Reading a nanobody interface with a DUF59 protein

The target is a DUF59-containing protein from Aquificota, or possibly one domain of it: MGKLISEVEILKLLKEVYDPEIPLDIVNLGLVRRIIIDDGKIEIVLTLTTPNCPLEDLITRSIINKLSKRLDGMTEVSIRFDFSKPWNTKMISEEGKEKLRSLGWKV

The starting nanobody, numbered sequentially and not by an antibody scheme: EVQLVESGGGVVQPGGSLRLSCAASGFTLSRATMYWYRQAAGIERELIASITIRGITNYVKSVKGRFTISRDNSENTMYLQMNSLRAEDTGLYYCATERVNRRNNDRTFHWGQGTLVTVSS

A model of the two together, with the target as the first chain:
């Protein structure tokens, strides 16, 4: 049995996944709600700045592209979008705000 | 429980052919998008072929024209026919599926354990 991927490693990969409309990764944008790892199964719970089915597909595909390359010991990845708590700009990390400000965004 | 079991791998000379099988259980294969991935030693796993619910196939450039994905819905099995095999096709071949729960839109991806294909003289 190989080494199981950790939450820290998954978050690192998710920082390479960008929102298709906002020039910021989904971690700094505050879109990652939960990561659950259990015996070779990963569940990732996400939100969006606005619910949008085509954006769910785009982000899901990007995540799977990243994770499929590094799935040693994993057989299942579940991705779920939870919009029960609406996103707002306070969910952007301080690092994320600095990046957006450097690009001229008002956050 | 969803399971995917690949078979049909083996040793073959360059220019030869193999047919891989992916037996699915725990879901109806024809109601899911199915994929073939491969992984050579020291290289990241790559998607090489897919077939949609409607039967639309897609292939990466390195295998297009040589590999054919198909399925047999009565056997709940997907196939990969590999012709004109080359040394660079050597690797572990995985089938995979994406399933969407229509009630809550959860997306779940499953991979099998793989079958080894070795192309050598």
């Amino acid at each position: 049995m190989g080494k199981l991927i950790s939450e820290v490693e998954i978050l690192k990969l998710l920082k390479e996944v960008y929102d298709p409309e906002i020039p910021l990764d989904i971690v700094n944008l505050g879109l990652v709600r939960r990561i659950i790892i259990d015996d070779g199964k990963i569940e990732i719970v996400l939100t969006l700045t606005t619910p949008n089915c085509p954006l769910e597909d785009l982000i899901t595909r990007s995540i799977i592209n990243k994770l499929s390359k590094r799935l040693d010991g994993m057989t299942e990845v579940s991705i779920r979008f939870d919009f029960s708590k609406p996103w707002n700009t306070k969910m952007i990390s301080e690092e994320g705000k600095e990046k957006l400000r450097s690009l001229g965004w008002k956050v | 429980e969803v399971q995917l079991v690949e078979s049909g791998g083996g040793v073959v000379q360059p220019g030869g052919s193999l047919r891989l099988s992916c037996a699915a259980s725990g879901f109806t294969l024809s109601r899911a998008t199915m994929y073939w991935y491969r992984q050579a030693a020291g290289i990241e796993r790559e998607l090489i072929a897919s077939i949609t619910i409607r039967g639309i196939t897609n292939y990466v450039k390195s295998v297009k024209g040589r590999f054919t994905i198909s399925r047999d819905n009565s056997e709940n099995t997907m196939y990969l026919q590999m012709n004109s095999l080359r040394a660079e096709d050597t690797g572990l071949y995985y089938c995979a599926t994406e399933r969407v729960n229509r009630r809550n839109n959860d997306r779940t991806f499953h991979w099998g354990q793989g079958t080894l294909v070795t192309v050598s003289s």

The site pairs a target strand, running through Glu76 to Phe81, with a helical face carrying Asp57, Thr60, Arg61 and Ile64. The nanobody's CDR3 loop lies along the strand, joined to it by backbone hydrogen bonds. Every structure and outcome here is computed, and nothing is measured. Each design is compared with the baseline, the best design so far.

Q: Nanobody Arg107 forms a salt bridge with target Asp57, rests against Thr60 and pairs its backbone with Ile79. Verdict on serine in place of Arg107?

A: Highly detrimental, by prediction. No reliable binding arrangement emerges, plausibly because serine has neither the reach nor the charge to engage Asp57.

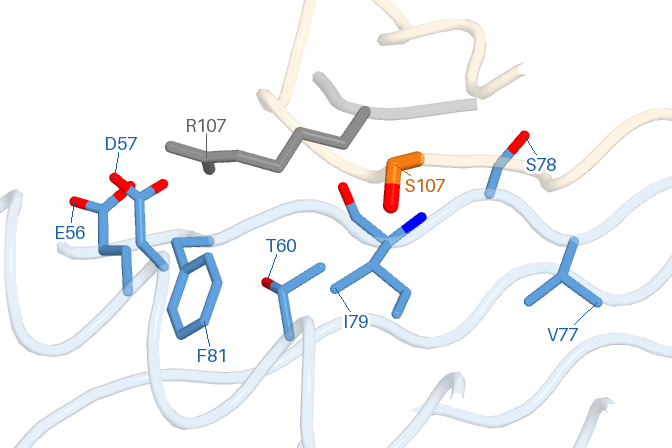
Serine in place of Arg107, overlaid on the baseline pose, with the old side chain gray, the new one orange and target residues including Asp57, Thr60 and Ile79 blue. Each close-up shows one of several predicted models, with close polar atoms joined by dashes; the text goes by what most predictions agree on, which may be fewer bonds.

Q: Nanobody Thr108 touches target Glu76 and hydrogen-bonds to Ser78. What's the likely effect of aspartate in place of Thr108, together with glycine in place of Arg107?

A: A large loss in predicted binding, with no dependable pose. Glycine removes the salt bridge and aspartate may repel Glu76, but their effects cannot be separated.

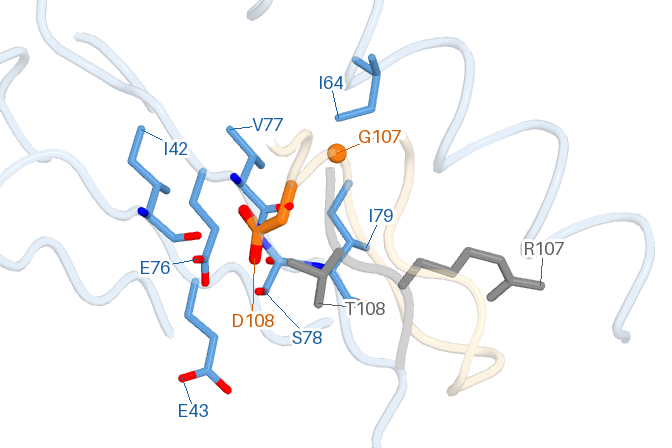
Glycine in place of Arg107 and aspartate in place of Thr108, overlaid on the baseline pose near target Glu76, Ser78 and Ile79.

Q: Nanobody Glu98 forms a salt bridge with target Arg61, while Phe109 lies against target Thr60 and Ile64 and pairs its backbone with Val77. What's the verdict on arginine in place of Glu98 and methionine in place of Phe109?

A: Unfavourable, with much weaker predicted binding and an uncertain pose. Repulsion from Arg61, loss of the aromatic ring, or both could be responsible.

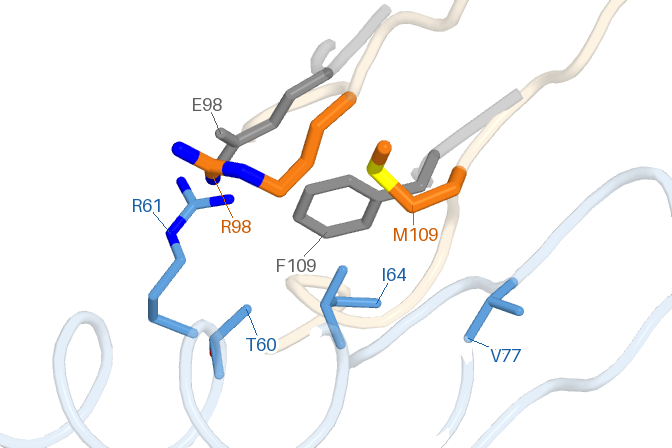
Arginine in place of Glu98 and methionine in place of Phe109, overlaid on the baseline pose near target Thr60, Arg61 and Ile64.

Q: Does valine in place of Thr108, which contacts target Glu76 and Ser78, weaken binding?

A: No, it is predicted to strengthen it, and Val108 joins the baseline. Valine still touches Glu76 but gives up the Ser78 bond, while nanobody His110 gains a hydrogen bond to Glu76. Valine resembles threonine in shape and suits an extended backbone, so it may support the strand pairing.

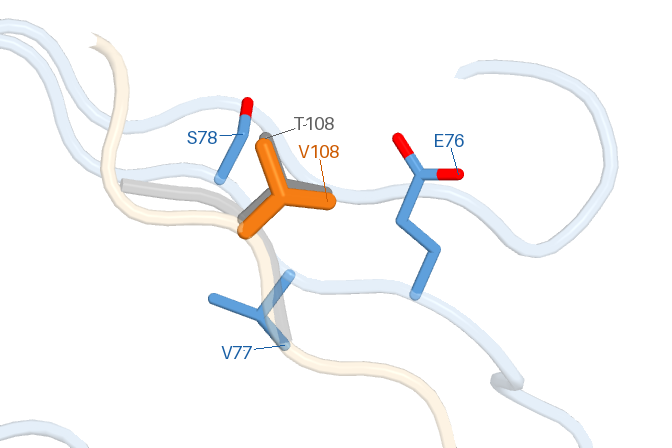
Valine in place of Thr108, beside target Glu76, Val77 and Ser78.

Q: Nanobody Arg107 pairs with target Asp57, and Val108 leans on target Glu76. Would glycine in place of Arg107 and asparagine in place of Val108 tighten or loosen the grip?

A: Loosen it greatly, in the prediction, leaving no convincing complex. Besides the lost charge, both replacements are poorer strand formers, which may unsettle the loop.

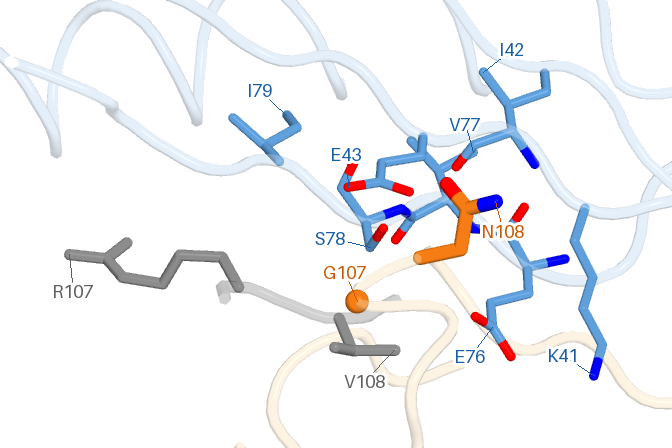
Glycine in place of Arg107 and asparagine in place of Val108, overlaid on the baseline pose near target Glu76, Ser78 and Ile79.

Q: Nanobody Phe109 covers target Thr60 and Ile64. How does leucine in place of Phe109 change binding?

A: It severely erodes predicted binding, and the nanobody cannot be placed reliably. Leucine is also hydrophobic, so the ring's size and flat shape probably matter.

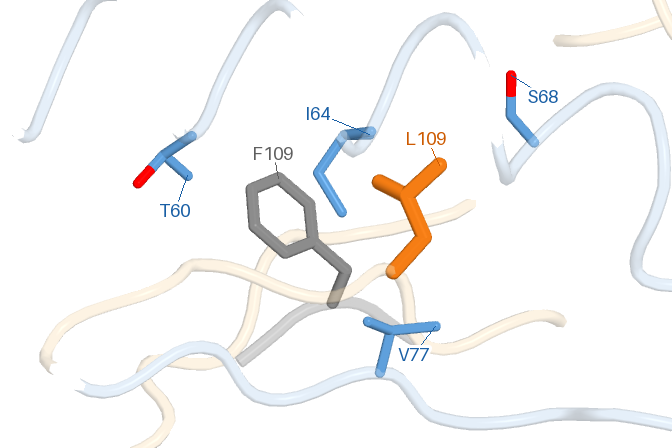
Leucine in place of Phe109, overlaid on the baseline pose near target Thr60, Ile64 and Val77.

Q: Verdict on alanine in place of Arg107, the partner of target Asp57, Thr60 and Ile79?

A: Strongly detrimental to modelled binding, again without a trustworthy pose. Alanine could still make backbone bonds, which suggests that the long, charged side chain is what is missed.

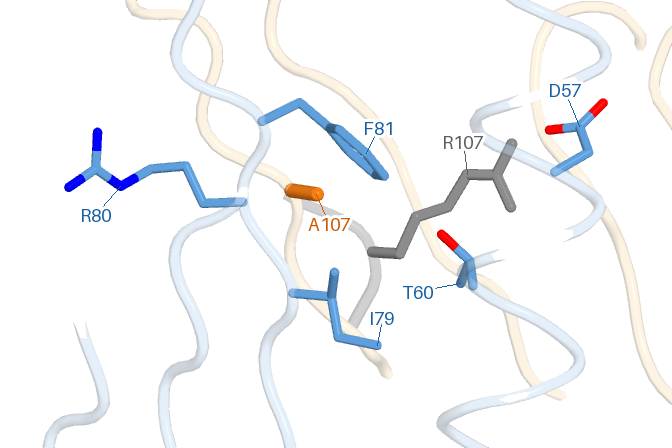
Alanine in place of Arg107, with target Asp57, Thr60 and Ile79.

Q: Neither Met34 in CDR1 nor Asn105 in CDR3 touches the target consistently. What's the likely effect of proline in place of Met34 and arginine in place of Asn105?

A: A predicted gain in binding, and both mutations enter the baseline. Neither new residue makes a lasting target contact, although nanobody Arg45 gains a hydrogen bond to the backbone of target Ser68. The contacts do not reveal which mutation helps, or how.

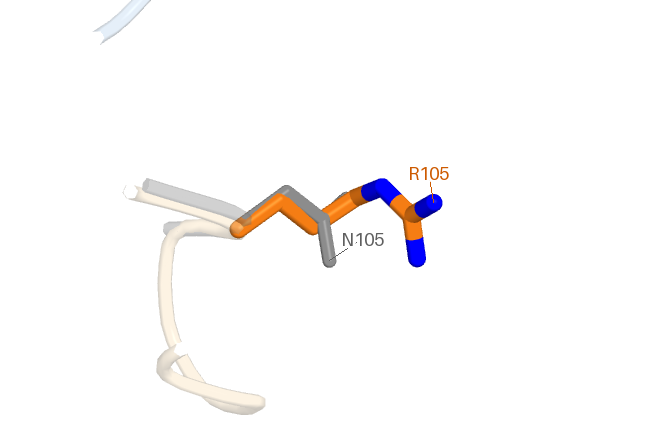
Arginine in place of Asn105, with no target residue close enough to draw.

Q: In this baseline, nanobody Pro34 has no regular target partner, and Arg107 forms salt bridges with target Glu56 and Asp57. What's the verdict on alanine in place of Pro34 and serine in place of Arg107?

A: Unfavourable, with far weaker binding expected. Ala34 also lacks a partner, and Ser107 keeps only the backbone bond to target Ile79. Among other shifts, nanobody Asp106 loses its salt bridge with target Arg80. The missing charge pairs are a plausible cause, though this design does not isolate them.

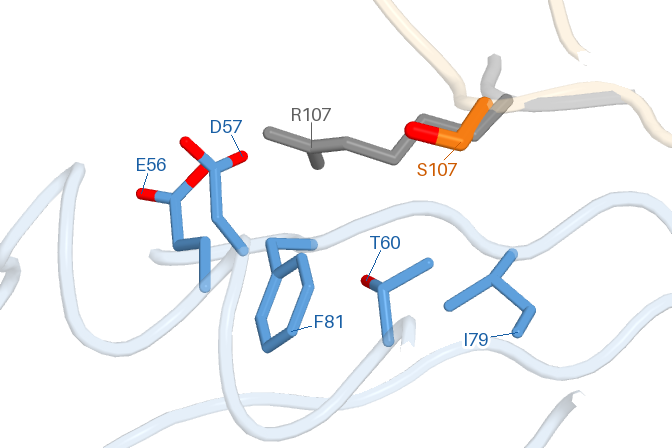
Serine in place of Arg107, with target Glu56, Asp57 and Ile79.

Q: Nanobody Asn104 only grazes target Arg80. Does tryptophan in place of Asn104 weaken binding?

A: No, predicted binding looks unaffected, and the baseline stays. Tryptophan likewise just brushes Arg80, probably too peripheral for its bulk to count. The bond from nanobody Arg45 to target Ser68 disappears at no evident cost.

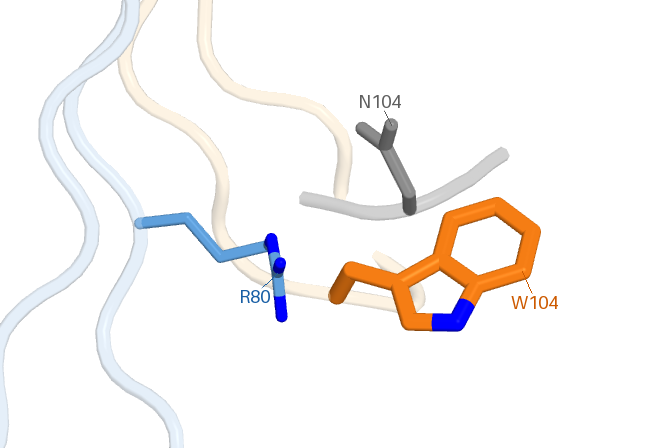
Tryptophan in place of Asn104, near target Arg80.

Q: With Pro34 retained, would serine in place of Arg107, the partner of target Glu56 and Asp57, tighten or loosen the grip?

A: Loosen it sharply, as modelled. The backbone bond to target Ile79 survives, but both salt bridges and the Thr60 contact go. Serine alone is enough for a large loss, so backbone pairing apparently cannot compensate for the side chain.

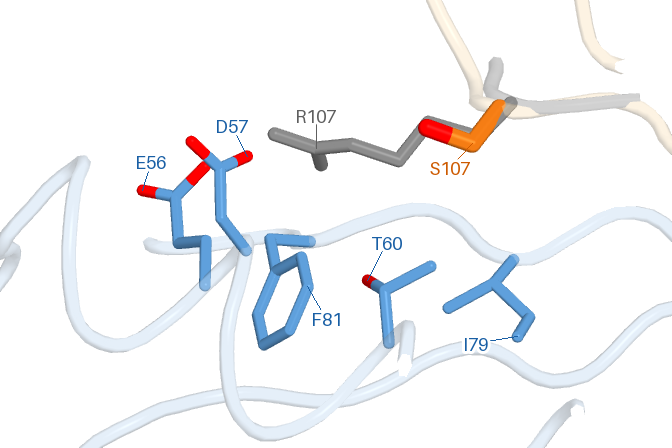
Serine in place of Arg107, beside target Glu56, Asp57 and Thr60.

Q: Briefly, how does tryptophan in place of Phe109, the ring against target Thr60 and Ile64, change binding?

A: It erodes predicted binding. Tryptophan keeps both contacts and the backbone bond to target Val77, while nanobody Arg45 loses its bond to target Ser68. That loss was harmless earlier, so the contacts explain little. The larger ring may simply fit less well.

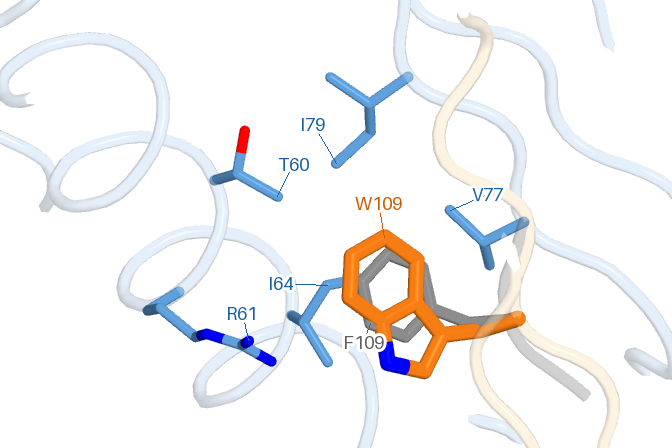
Tryptophan in place of Phe109, with target Thr60, Ile64 and Val77.

Q: Nanobody Asp106 rests on target Arg80 and forms a salt bridge with it, but also sits near the negative charge of target Glu43. Verdict on glutamate in place of Asp106?

A: Beneficial, by prediction, and Glu106 is carried forward. It hydrogen-bonds to target Ser78 and still touches Arg80, without the salt bridge. Nanobody Arg105 now pairs its backbone with target Phe81 and lies against Phe81 and Phe83. The longer acid may ease repulsion from Glu43 and let the strand pairing extend. That seems to outweigh losing two framework links, the Glu44 salt bridge to target Lys69 and the Arg45 bond to target Ser68.

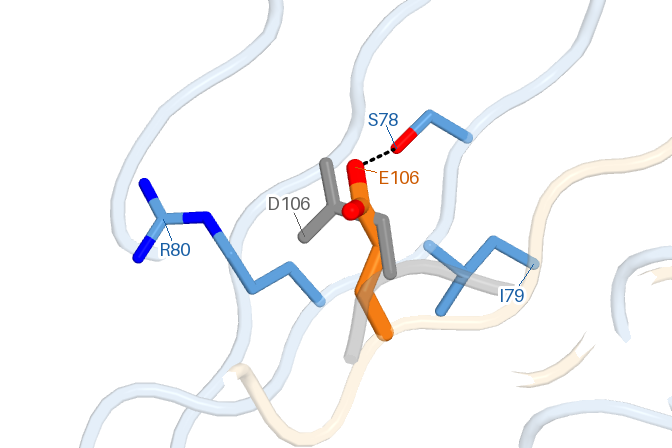
Glutamate in place of Asp106, beside target Ser78, Ile79 and Arg80.

Q: Nanobody Asn104 now skims target Arg80 and Phe81. What's the likely effect of glutamate in place of Asn104?

A: No real change in computed binding, so asparagine stays. Glutamate makes the same faint contacts and no salt bridge with Arg80. Having an opposite charge nearby is apparently not enough.

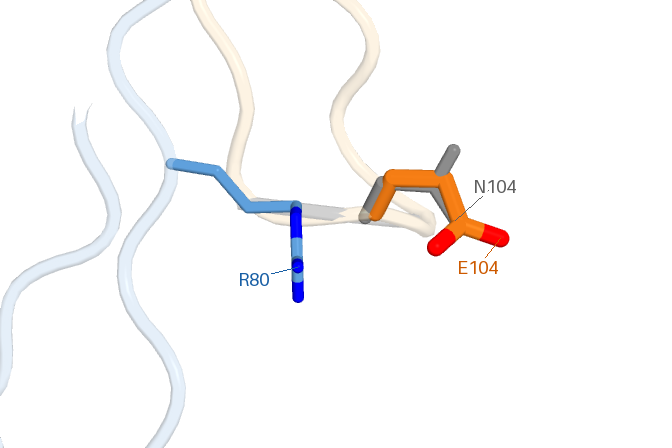
Glutamate in place of Asn104, near target Arg80.

Q: Nanobody Arg107 engages target Asp57 and Thr60, and Phe109 covers target Thr60 and Ile64. What's the verdict on methionine in place of Arg107 and valine in place of Phe109?

A: Unfavourable, with weaker predicted binding. Both backbone pairings persist. Methionine touches target Thr60 and Arg61 but cannot form the salt bridge, and valine reaches Ile64 but not Thr60. Nanobody Tyr35 also loses its hydrogen bond to Arg61. Either mutation could account for the decline.

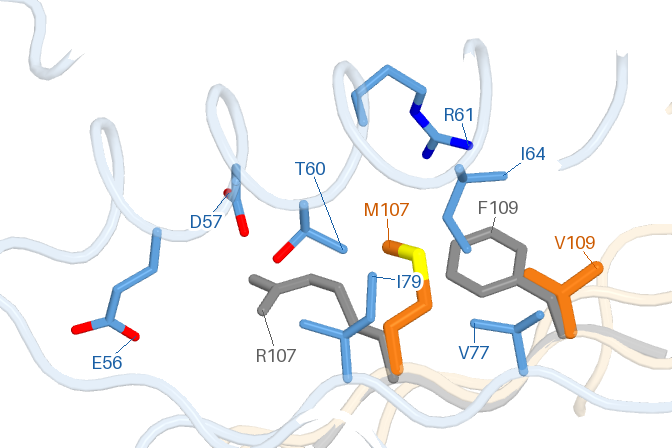
Methionine in place of Arg107 and valine in place of Phe109, with target Asp57, Thr60, Arg61 and Ile64.

Q: Does phenylalanine in place of Arg107, the salt-bridge partner of target Asp57, weaken binding?

A: Yes, it is predicted to. The ring lies against target Glu56, Asp57, Thr60 and Phe81, and the backbone bond holds. Nanobody Arg102 takes up a salt bridge with Asp57, yet a neutral ring still seems a poorer match for this acidic patch.

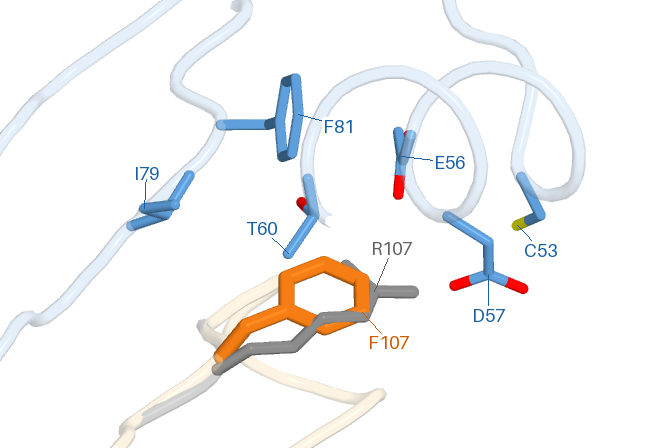
Phenylalanine in place of Arg107, among target Glu56, Asp57, Thr60 and Phe81.

Q: Nanobody Glu106 contacts target Ser78 and Arg80, and Phe109 contacts target Thr60 and Ile64. Would arginine in place of Glu106 and histidine in place of Phe109 tighten or loosen the grip?

A: Loosen it, according to the prediction, despite new salt bridges elsewhere. Arg106 preserves both contacts, while His109 keeps Ile64 and its backbone bond but loses Thr60. The smaller, more polar ring may be the cause, as may a positive charge beside Arg80.

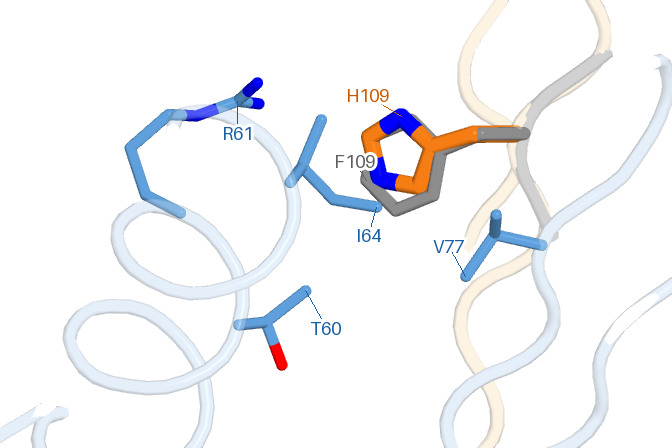
Histidine in place of Phe109, with target Thr60, Ile64 and Val77.

Q: Nanobody Tyr35 hydrogen-bonds to target Arg61, while Arg105 forms a salt bridge with target Glu56 and engages Phe81 and Phe83. How do glutamate in place of Tyr35 and valine in place of Arg105 change binding?

A: They erode predicted binding heavily. Glu35 forms a salt bridge with Arg61, but Val105 loses all of arginine's contacts and scarcely reaches target Arg80. Nanobody His110 also loses its hydrogen bond to target Glu76. A frayed strand pairing is a plausible reason, though neither mutation is tested alone.

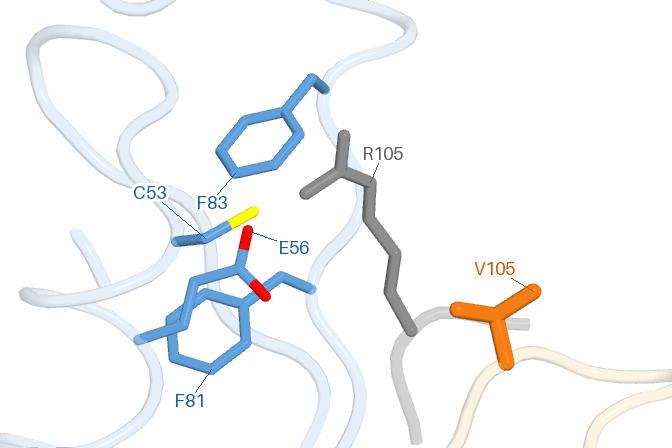
Valine in place of Arg105, with target Glu56, Phe81 and Phe83.

The best design overall carries Pro34, Arg105, Glu106 and Val108. It has a confidently modelled interface and is predicted to bind far better than the start.

Its sequence is: EVQLVESGGGVVQPGGSLRLSCAASGFTLSRATPYWYRQAAGIERELIASITIRGITNYVKSVKGRFTISRDNSENTMYLQMNSLRAEDTGLYYCATERVNRRNRERVFHWGQGTLVTVSS

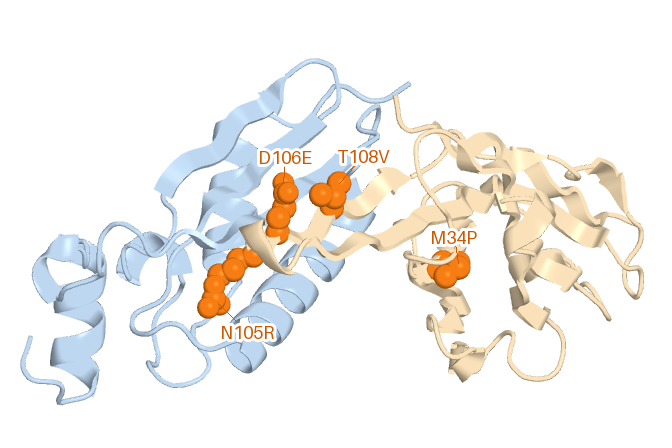
The final complex, with the target pale blue, the nanobody pale orange and side chains that differ from the start as orange spheres.

Against this target, the predictions favour an extended loop whose backbone pairs with the target strand: nanobody positions 105, 107, 109 and 111 meet target Phe81, Ile79, Val77 and Thr75, respectively. The clearest side-chain preferences are arginine at 107, reaching the acidic patch at target Asp57, and phenylalanine at 109, covering target Thr60 and Ile64. Valine is preferred to threonine at 108, and glutamate to aspartate at 106.

Around that core, nanobody Arg105 reaches target Glu56 and Phe83, Tyr35 and Glu98 hold target Arg61, and Trp111 covers target Ile64, Leu71 and Val77, although none is tested alone. The predictions argue against short or uncharged residues at 107 and against smaller or bulkier replacements at 109, and they show nothing gained from extra bulk or negative charge at the peripheral position 104.